Shaping a nanobody against a PilZ domain-containing protein

A tryptophan sits on a strand at the binding site of the target, a PilZ domain-containing protein from the Parcubacteria group, with an arginine-rich N-terminal segment nearby. The binder is a nanobody of 118 residues. All structures and binding outcomes here come from computation, and none is measured.

Target sequence: MNHGDERRKSYRANCNLNVGVSGDGKEVRAESLDISETGFKLRSHRRFVPDTRYELSFTLSPEVANIDCVATVAWINKIDDPDIFLTGFTFSEMSQENLLKIRQFIEEKGNSQDDI

Starting nanobody: QVQLVESGGGLVQAGGSLRLSCVVSGSVFSDDNMGWYRQAPGKQRELVAAIFGGDITDYVDSVKGRFTISKDNAKKTVYLQMNSLKPEDTADYFCNLRFVGSFGDRVWGQGTQVTVSS

Numbering runs sequentially along each chain and follows no antibody scheme. At the start, the binder's CDR1 meets target Arg7 and Trp75, CDR2 lies along the strand from Ile76 to Lys78, and CDR3 reaches Arg12, Trp75 and Thr90. Each candidate is made from the best design so far, called the template, and compared with it. Changes are always in the binder.

The first candidate has glutamate in place of Asp31 in CDR1 and aspartate in place of Phe103 in CDR3. After these changes, the binder is predicted to show a large gain in affinity. Phe103 rests against target Arg12, Ser36 and Thr38 through Phe40. Asp103 instead forms a salt bridge with Arg8 and hydrogen bonds with Ser10 and the Lys9 backbone, keeping the backbone bond to Thr90. Glu31 adds a hydrogen bond to target His3, though CDR2 loses backbone bonds to the strand. An acid plausibly suits this basic segment, but either change could carry the gain. This becomes the template.

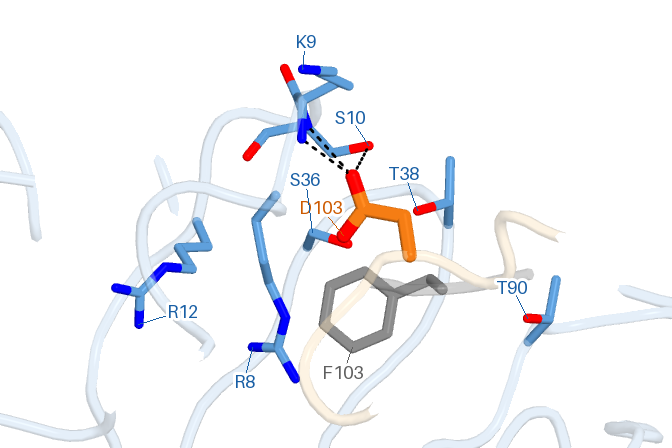
Aspartate (new side chain, orange) in place of Phe103 (old, gray), with target Arg8, Lys9, Ser10 and Arg12 among the residues in blue. In every panel, a dashed line is a polar contact in that particular model; some don't hold up in repeat predictions, and the text doesn't count them.

Tyrosine goes in place of both Asn33 in CDR1 and Ser102 in CDR3. Next to the template, this variant is predicted to bind far worse. No reliable arrangement of the complex emerges. In the template, Asn33 touches target Trp75 and hydrogen-bonds to the Ile76 backbone, while the Ser102 backbone bonds to Trp75. Aromatic rings may be too bulky here.

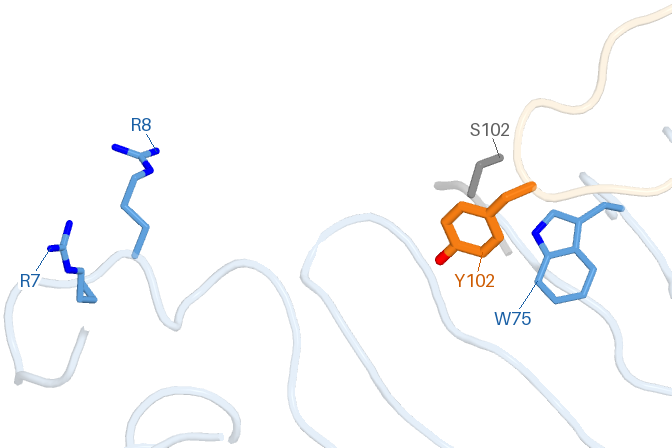
Tyrosine in place of Ser102, with target Arg7, Arg8 and Trp75.

With methionine in place of Arg98 and histidine in place of Asp103, both in CDR3, the modelled complex seems more loosely bound. Met98 leans on target Ala74, which the arginine only grazes. His103 occupies much the same patch as the original phenylalanine, hydrogen-bonding to target Asp34 and Ser36 but giving up the Arg8 salt bridge. CDR1 also loses hold of His3. The new contacts apparently do not repay these losses.

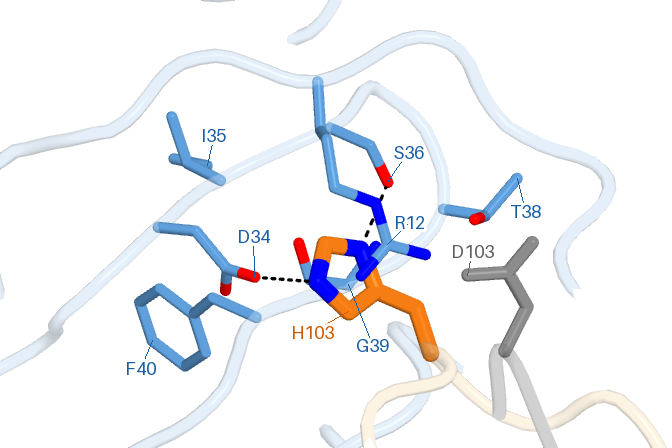
Histidine in place of Asp103, with target Arg12, Asp34, Ser36 and Phe40.

Glutamine in place of Asp32 in CDR1, with glutamate in place of Val100 in CDR3, is predicted to be strongly unfavorable for binding. The binder's placement becomes uncertain. Neutral glutamine cannot reproduce the salt bridge from Asp32 to target Arg7, and glutamate puts a charge where valine rests on target Trp75 and Asn77. Either could be responsible.

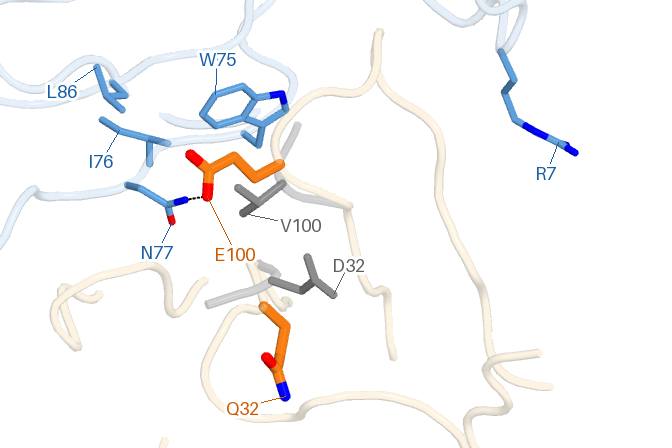
Glutamate in place of Val100 and glutamine in place of Asp32, with target Arg7, Trp75 and Asn77.

Benchmarked against the template, a variant with methionine in place of Asn33 and glutamine in place of Asp103 ranks far lower for predicted binding. Its docking is too uncertain to read. Methionine lacks the amide suited to bonding with the target's Ile76 backbone, and glutamine lacks the charge that pairs with Arg8.

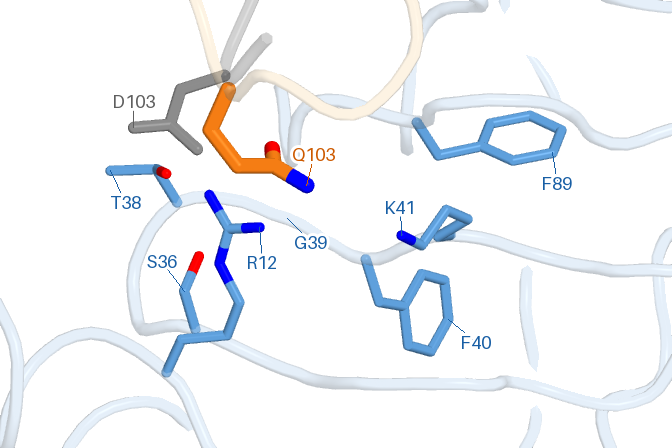
Glutamine in place of Asp103, with target Arg12, Ser36, Thr38 and Lys41.

After leucine is put in place of Ser102 and asparagine in place of Asp105, both in CDR3, the binder is expected to show a large loss in affinity. It finds no dependable position. Asp105 only skirts target Arg7 and Lys9, though its charge may help at a distance. As with tyrosine, a larger residue at 102 may disturb the backbone bond to target Trp75, but neither is tested alone.

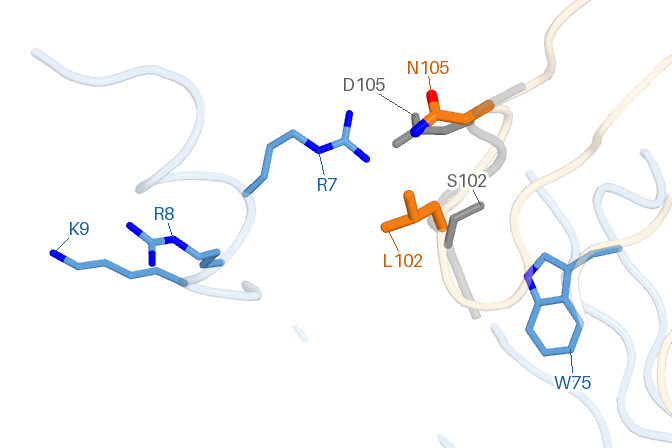
Leucine in place of Ser102 and asparagine in place of Asp105, with target Arg7, Arg8, Lys9 and Trp75.

Next comes tryptophan in place of Gly101 in CDR3, with glutamine in place of Asp103. This variant is predicted to bind far worse than the template, and its orientation is unresolved. The Gly101 backbone bonds to target Arg8, where an indole may not fit. The lost charge at 103 is an equally reasonable suspect.

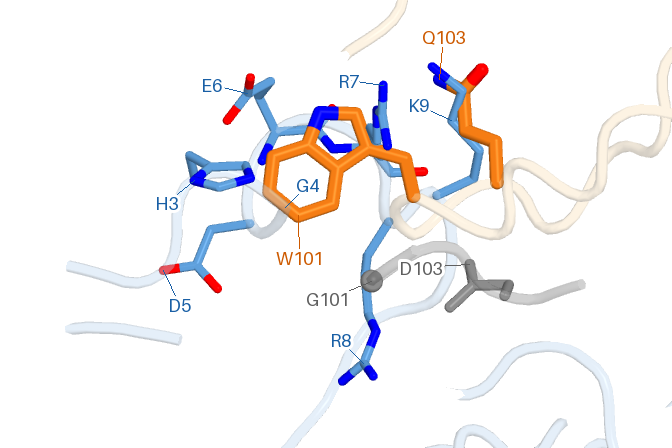
Glutamine in place of Asp103 and tryptophan in place of Gly101, laid onto the template's pose beside target His3 through Lys9.

With tyrosine in place of Phe52 in CDR2 and aspartate in place of Gly101, the modelled complex seems more tightly bound. Asp101 keeps the backbone bond to target Arg8, adds a salt bridge to Lys41 and touches Trp75. Tyr52 stays on target Pro50 and Ile76 but leaves Arg47. Binder Arg98 pairs with target Asp51 as Tyr37 lets go of it. The added acid is the likelier contributor, though it is not isolated. Both changes enter the template.

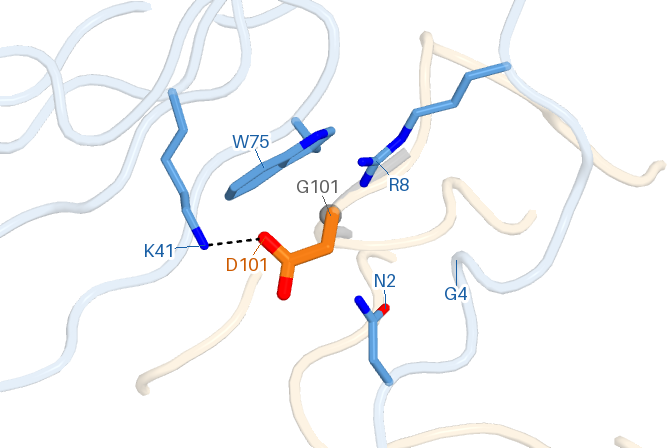
Aspartate in place of Gly101, with target Arg8, Lys41 and Trp75.

Threonine in place of Val28 in CDR1, with serine in place of Phe99 in CDR3, is computed to be strongly unfavorable for binding. Position 28 makes no lasting contact in either form, and 99 only brushes target Trp75. Yet the binder shifts, gaining hydrogen bonds to target Asn77 while losing Phe29's contact with His3 and Asp101's backbone bond to Arg8. The replaced residues may help shape the loops.

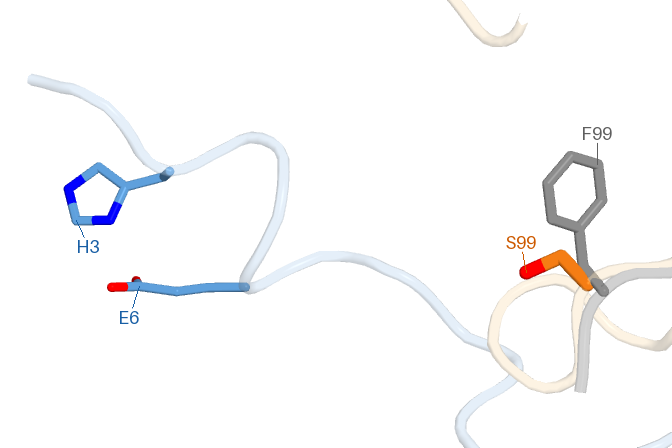
Serine in place of Phe99, with target His3 and Glu6.

A variant with serine in place of Asp58 in CDR2 and glutamine in place of Gly104 in CDR3 ranks lower than the template for predicted binding. Ser58 gives up a salt bridge with target Arg47. Gln104 reaches target Arg7, but its neighbors Ser102 and Asp103 lose their backbone bonds to Trp75 and Thr90. A side chain at 104 may pull the loop out of register.

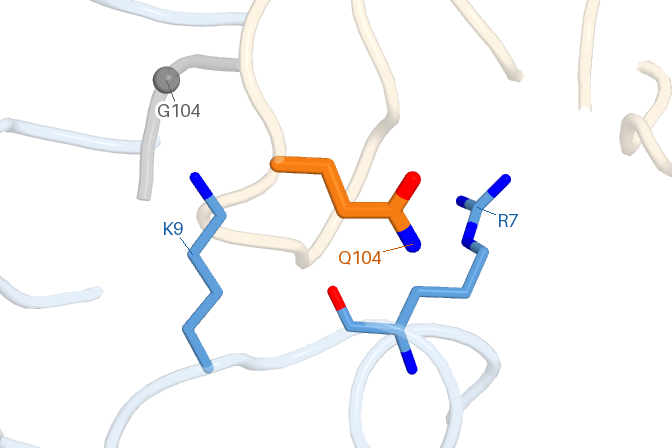
Glutamine in place of Gly104, with target Arg7 and Lys9 and the old binder laid onto the new pose.

After isoleucine is put in place of Phe99 and glutamate in place of Asp103, the binder shows a predicted loss in affinity. Ile99 gains contact with target Arg7. Glu103 keeps the charge and touches Arg8 and Lys9, but lacks the salt bridge to Arg12 and the backbone bond to Thr90 that Asp103 makes in this template. Binder residues 101 and 102 also lose contacts with Trp75. The acid's length may matter as well as its charge.

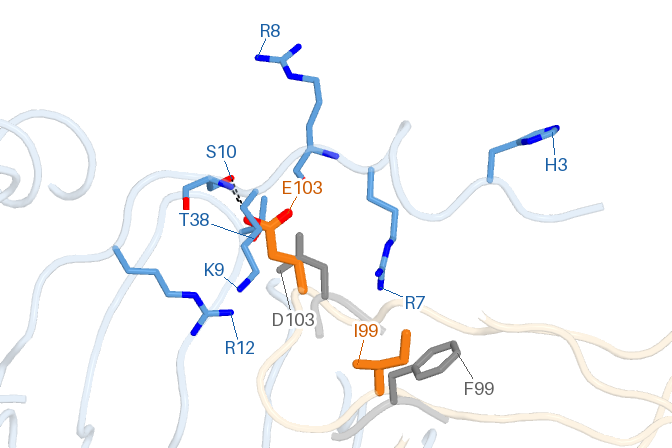
Glutamate in place of Asp103 and isoleucine in place of Phe99, with target Arg7, Arg8, Lys9 and Arg12.

The next candidate restores aspartate in place of Glu31 and puts alanine in place of Gly53 in CDR2. It is predicted to bind about as well as the template. Asp31 adds a hydrogen bond to target Asn77, and Ala53 touches the same residue while losing the backbone bond to Lys78. The trades appear to balance, hinting that the first candidate owes more to Asp103 than to Glu31. The template stays.

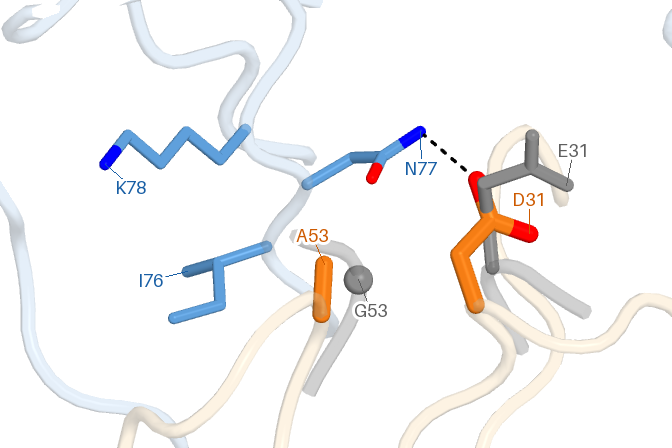
Aspartate in place of Glu31 and alanine in place of Gly53, with target Ile76, Asn77 and Lys78.

With serine in place of Tyr52 and glycine in place of Asp58, the modelled complex seems far more loosely bound. Ser52 still reaches target Ile76 but no longer covers Pro50, and Gly58 cannot form the Arg47 salt bridge. Binder Arg98 also parts from target Asp51. Shrinking both side chains probably leaves this patch poorly covered, despite a new backbone bond from binder Thr57 to Arg47.

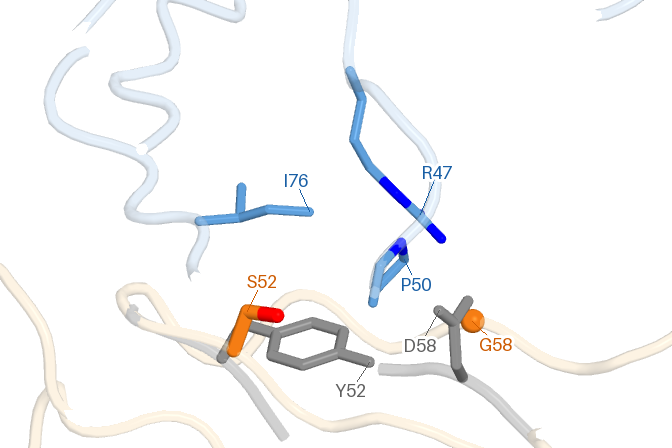
Serine in place of Tyr52 and glycine in place of Asp58, with target Arg47, Pro50 and Ile76.

Glutamine in place of Gly53, with valine in place of Phe99, is predicted to be strongly unfavorable for binding. Gln53 swaps the backbone bond to target Lys78 for a hydrogen bond to Asn77, and Val99, like phenylalanine, hardly meets Trp75. CDR1 loses contacts with target His3 and Asn77, and Asp103 loses its bond to Thr90, suggesting a disturbance across the interface.

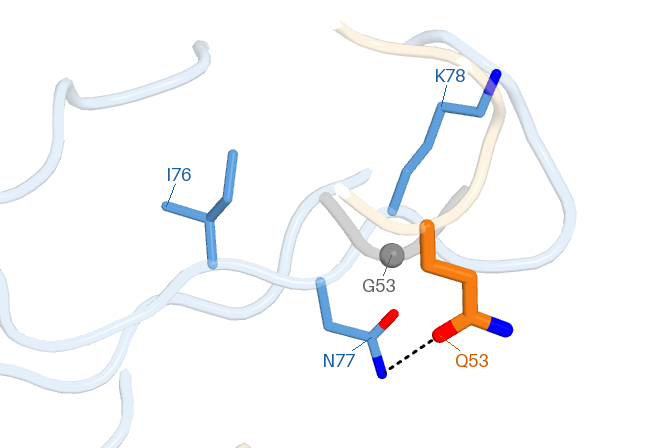
Glutamine in place of Gly53, with target Ile76, Asn77 and Lys78.

Benchmarked against the template, a variant with asparagine in place of Gly53 and again valine in place of Phe99 ranks about equally for predicted binding. Asn53 hydrogen-bonds to both target Asn77 and the Lys78 backbone, and Val99 touches Arg7. The Thr90 bond is lost again, but CDR1 holds. Only position 53 differs from the previous candidate, so glutamine accounts for the gap, perhaps by being too long beside the strand. The template is retained.

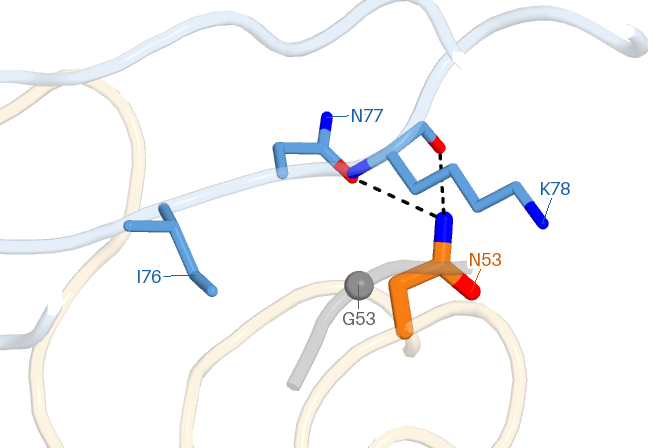
Asparagine in place of Gly53, with target Ile76, Asn77 and Lys78.

After leucine is put in place of Tyr52 and tryptophan in place of Asp58, the binder shows a predicted gain in affinity. Leu52 keeps contact with target Pro50 and Ile76, while Trp58 trades the Arg47 salt bridge for contact with Val49 and Pro50. Binder framework residues join in, Leu47 against Pro50 and Tyr37 bonding to Asp51, and Gly53 regains its backbone bond to Ile76. Nonpolar coverage appears to more than replace the charge pair. This becomes the template.

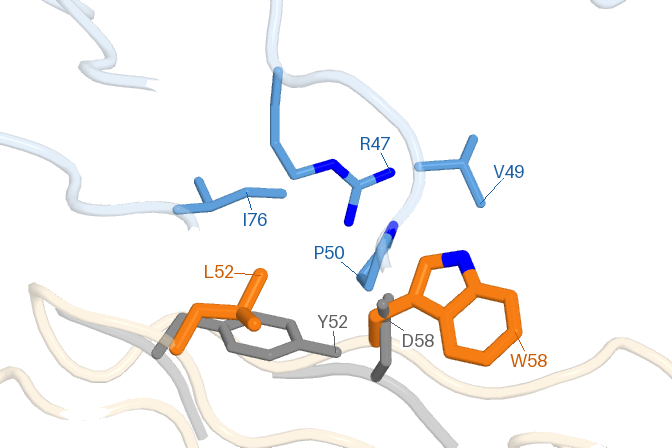
Leucine in place of Tyr52 and tryptophan in place of Asp58, with target Arg47, Val49, Pro50 and Ile76.

With lysine in place of Phe29 in CDR1 and aspartate in place of Asn33, the variant is predicted to bind far worse than the template. No trustworthy complex results. Lysine brings positive charge to where the ring lies against target His3 and Arg7, and aspartate cannot donate a side-chain hydrogen bond to the Ile76 backbone. Either could undermine the fit.

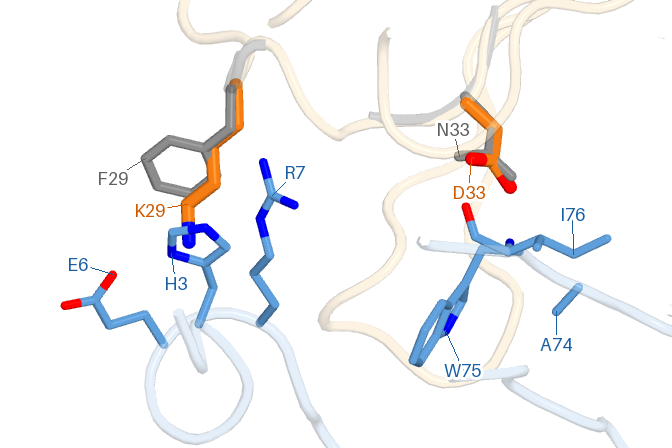
Aspartate in place of Asn33 and lysine in place of Phe29, laid onto the template's pose with target His3, Arg7, Trp75 and Ile76.

The best design overall carries Glu31, Leu52, Trp58, Asp101 and Asp103. It is predicted to bind far better than the starting nanobody, with a confidently modelled interface.

Final nanobody: QVQLVESGGGLVQAGGSLRLSCVVSGSVFSEDNMGWYRQAPGKQRELVAAILGGDITWYVDSVKGRFTISKDNAKKTVYLQMNSLKPEDTADYFCNLRFVDSDGDRVWGQGTQVTVSS

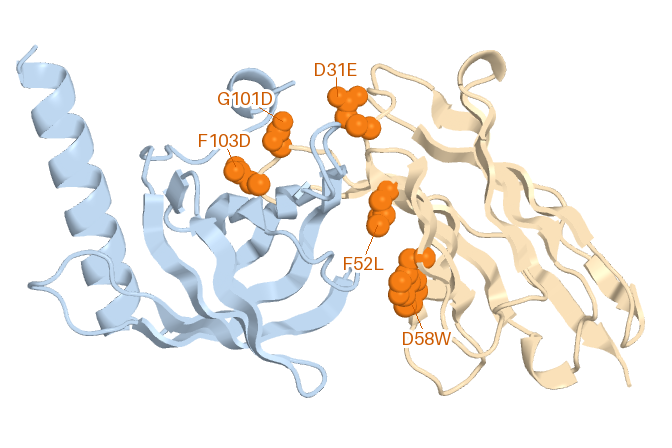
The whole final complex, with the target pale blue, the binder pale orange and the side chains that differ from the start as orange spheres.

The predictions favor short acids facing the target's basic residues: binder Asp32 at Arg7, Asp101 at Arg8 and Lys41, and Asp103 at Arg12. Around target Trp75 and Ile76 they favor compact residues, namely binder Asn33, Val100 and Ser102. Gly53 bonds to the strand backbone, and alanine or asparagine appears tolerable there. Over target Val49, Pro50 and Ile76 they favor substantial nonpolar side chains, such as binder Leu52 and Trp58. Binder Phe29 covers target His3 and Arg7, while Tyr37 and Arg106 hold Asp51.

The predictions disfavor replacing Asn33 or Asp103, enlarging Ser102 or Gly104, placing glutamine at 53 or serine at 99, and shrinking 52 and 58 together. Since changes come in pairs, most of these warnings rest on combinations. The favored binder matches the target's positive charges and covers its nonpolar patch while leaving room for backbone hydrogen bonds.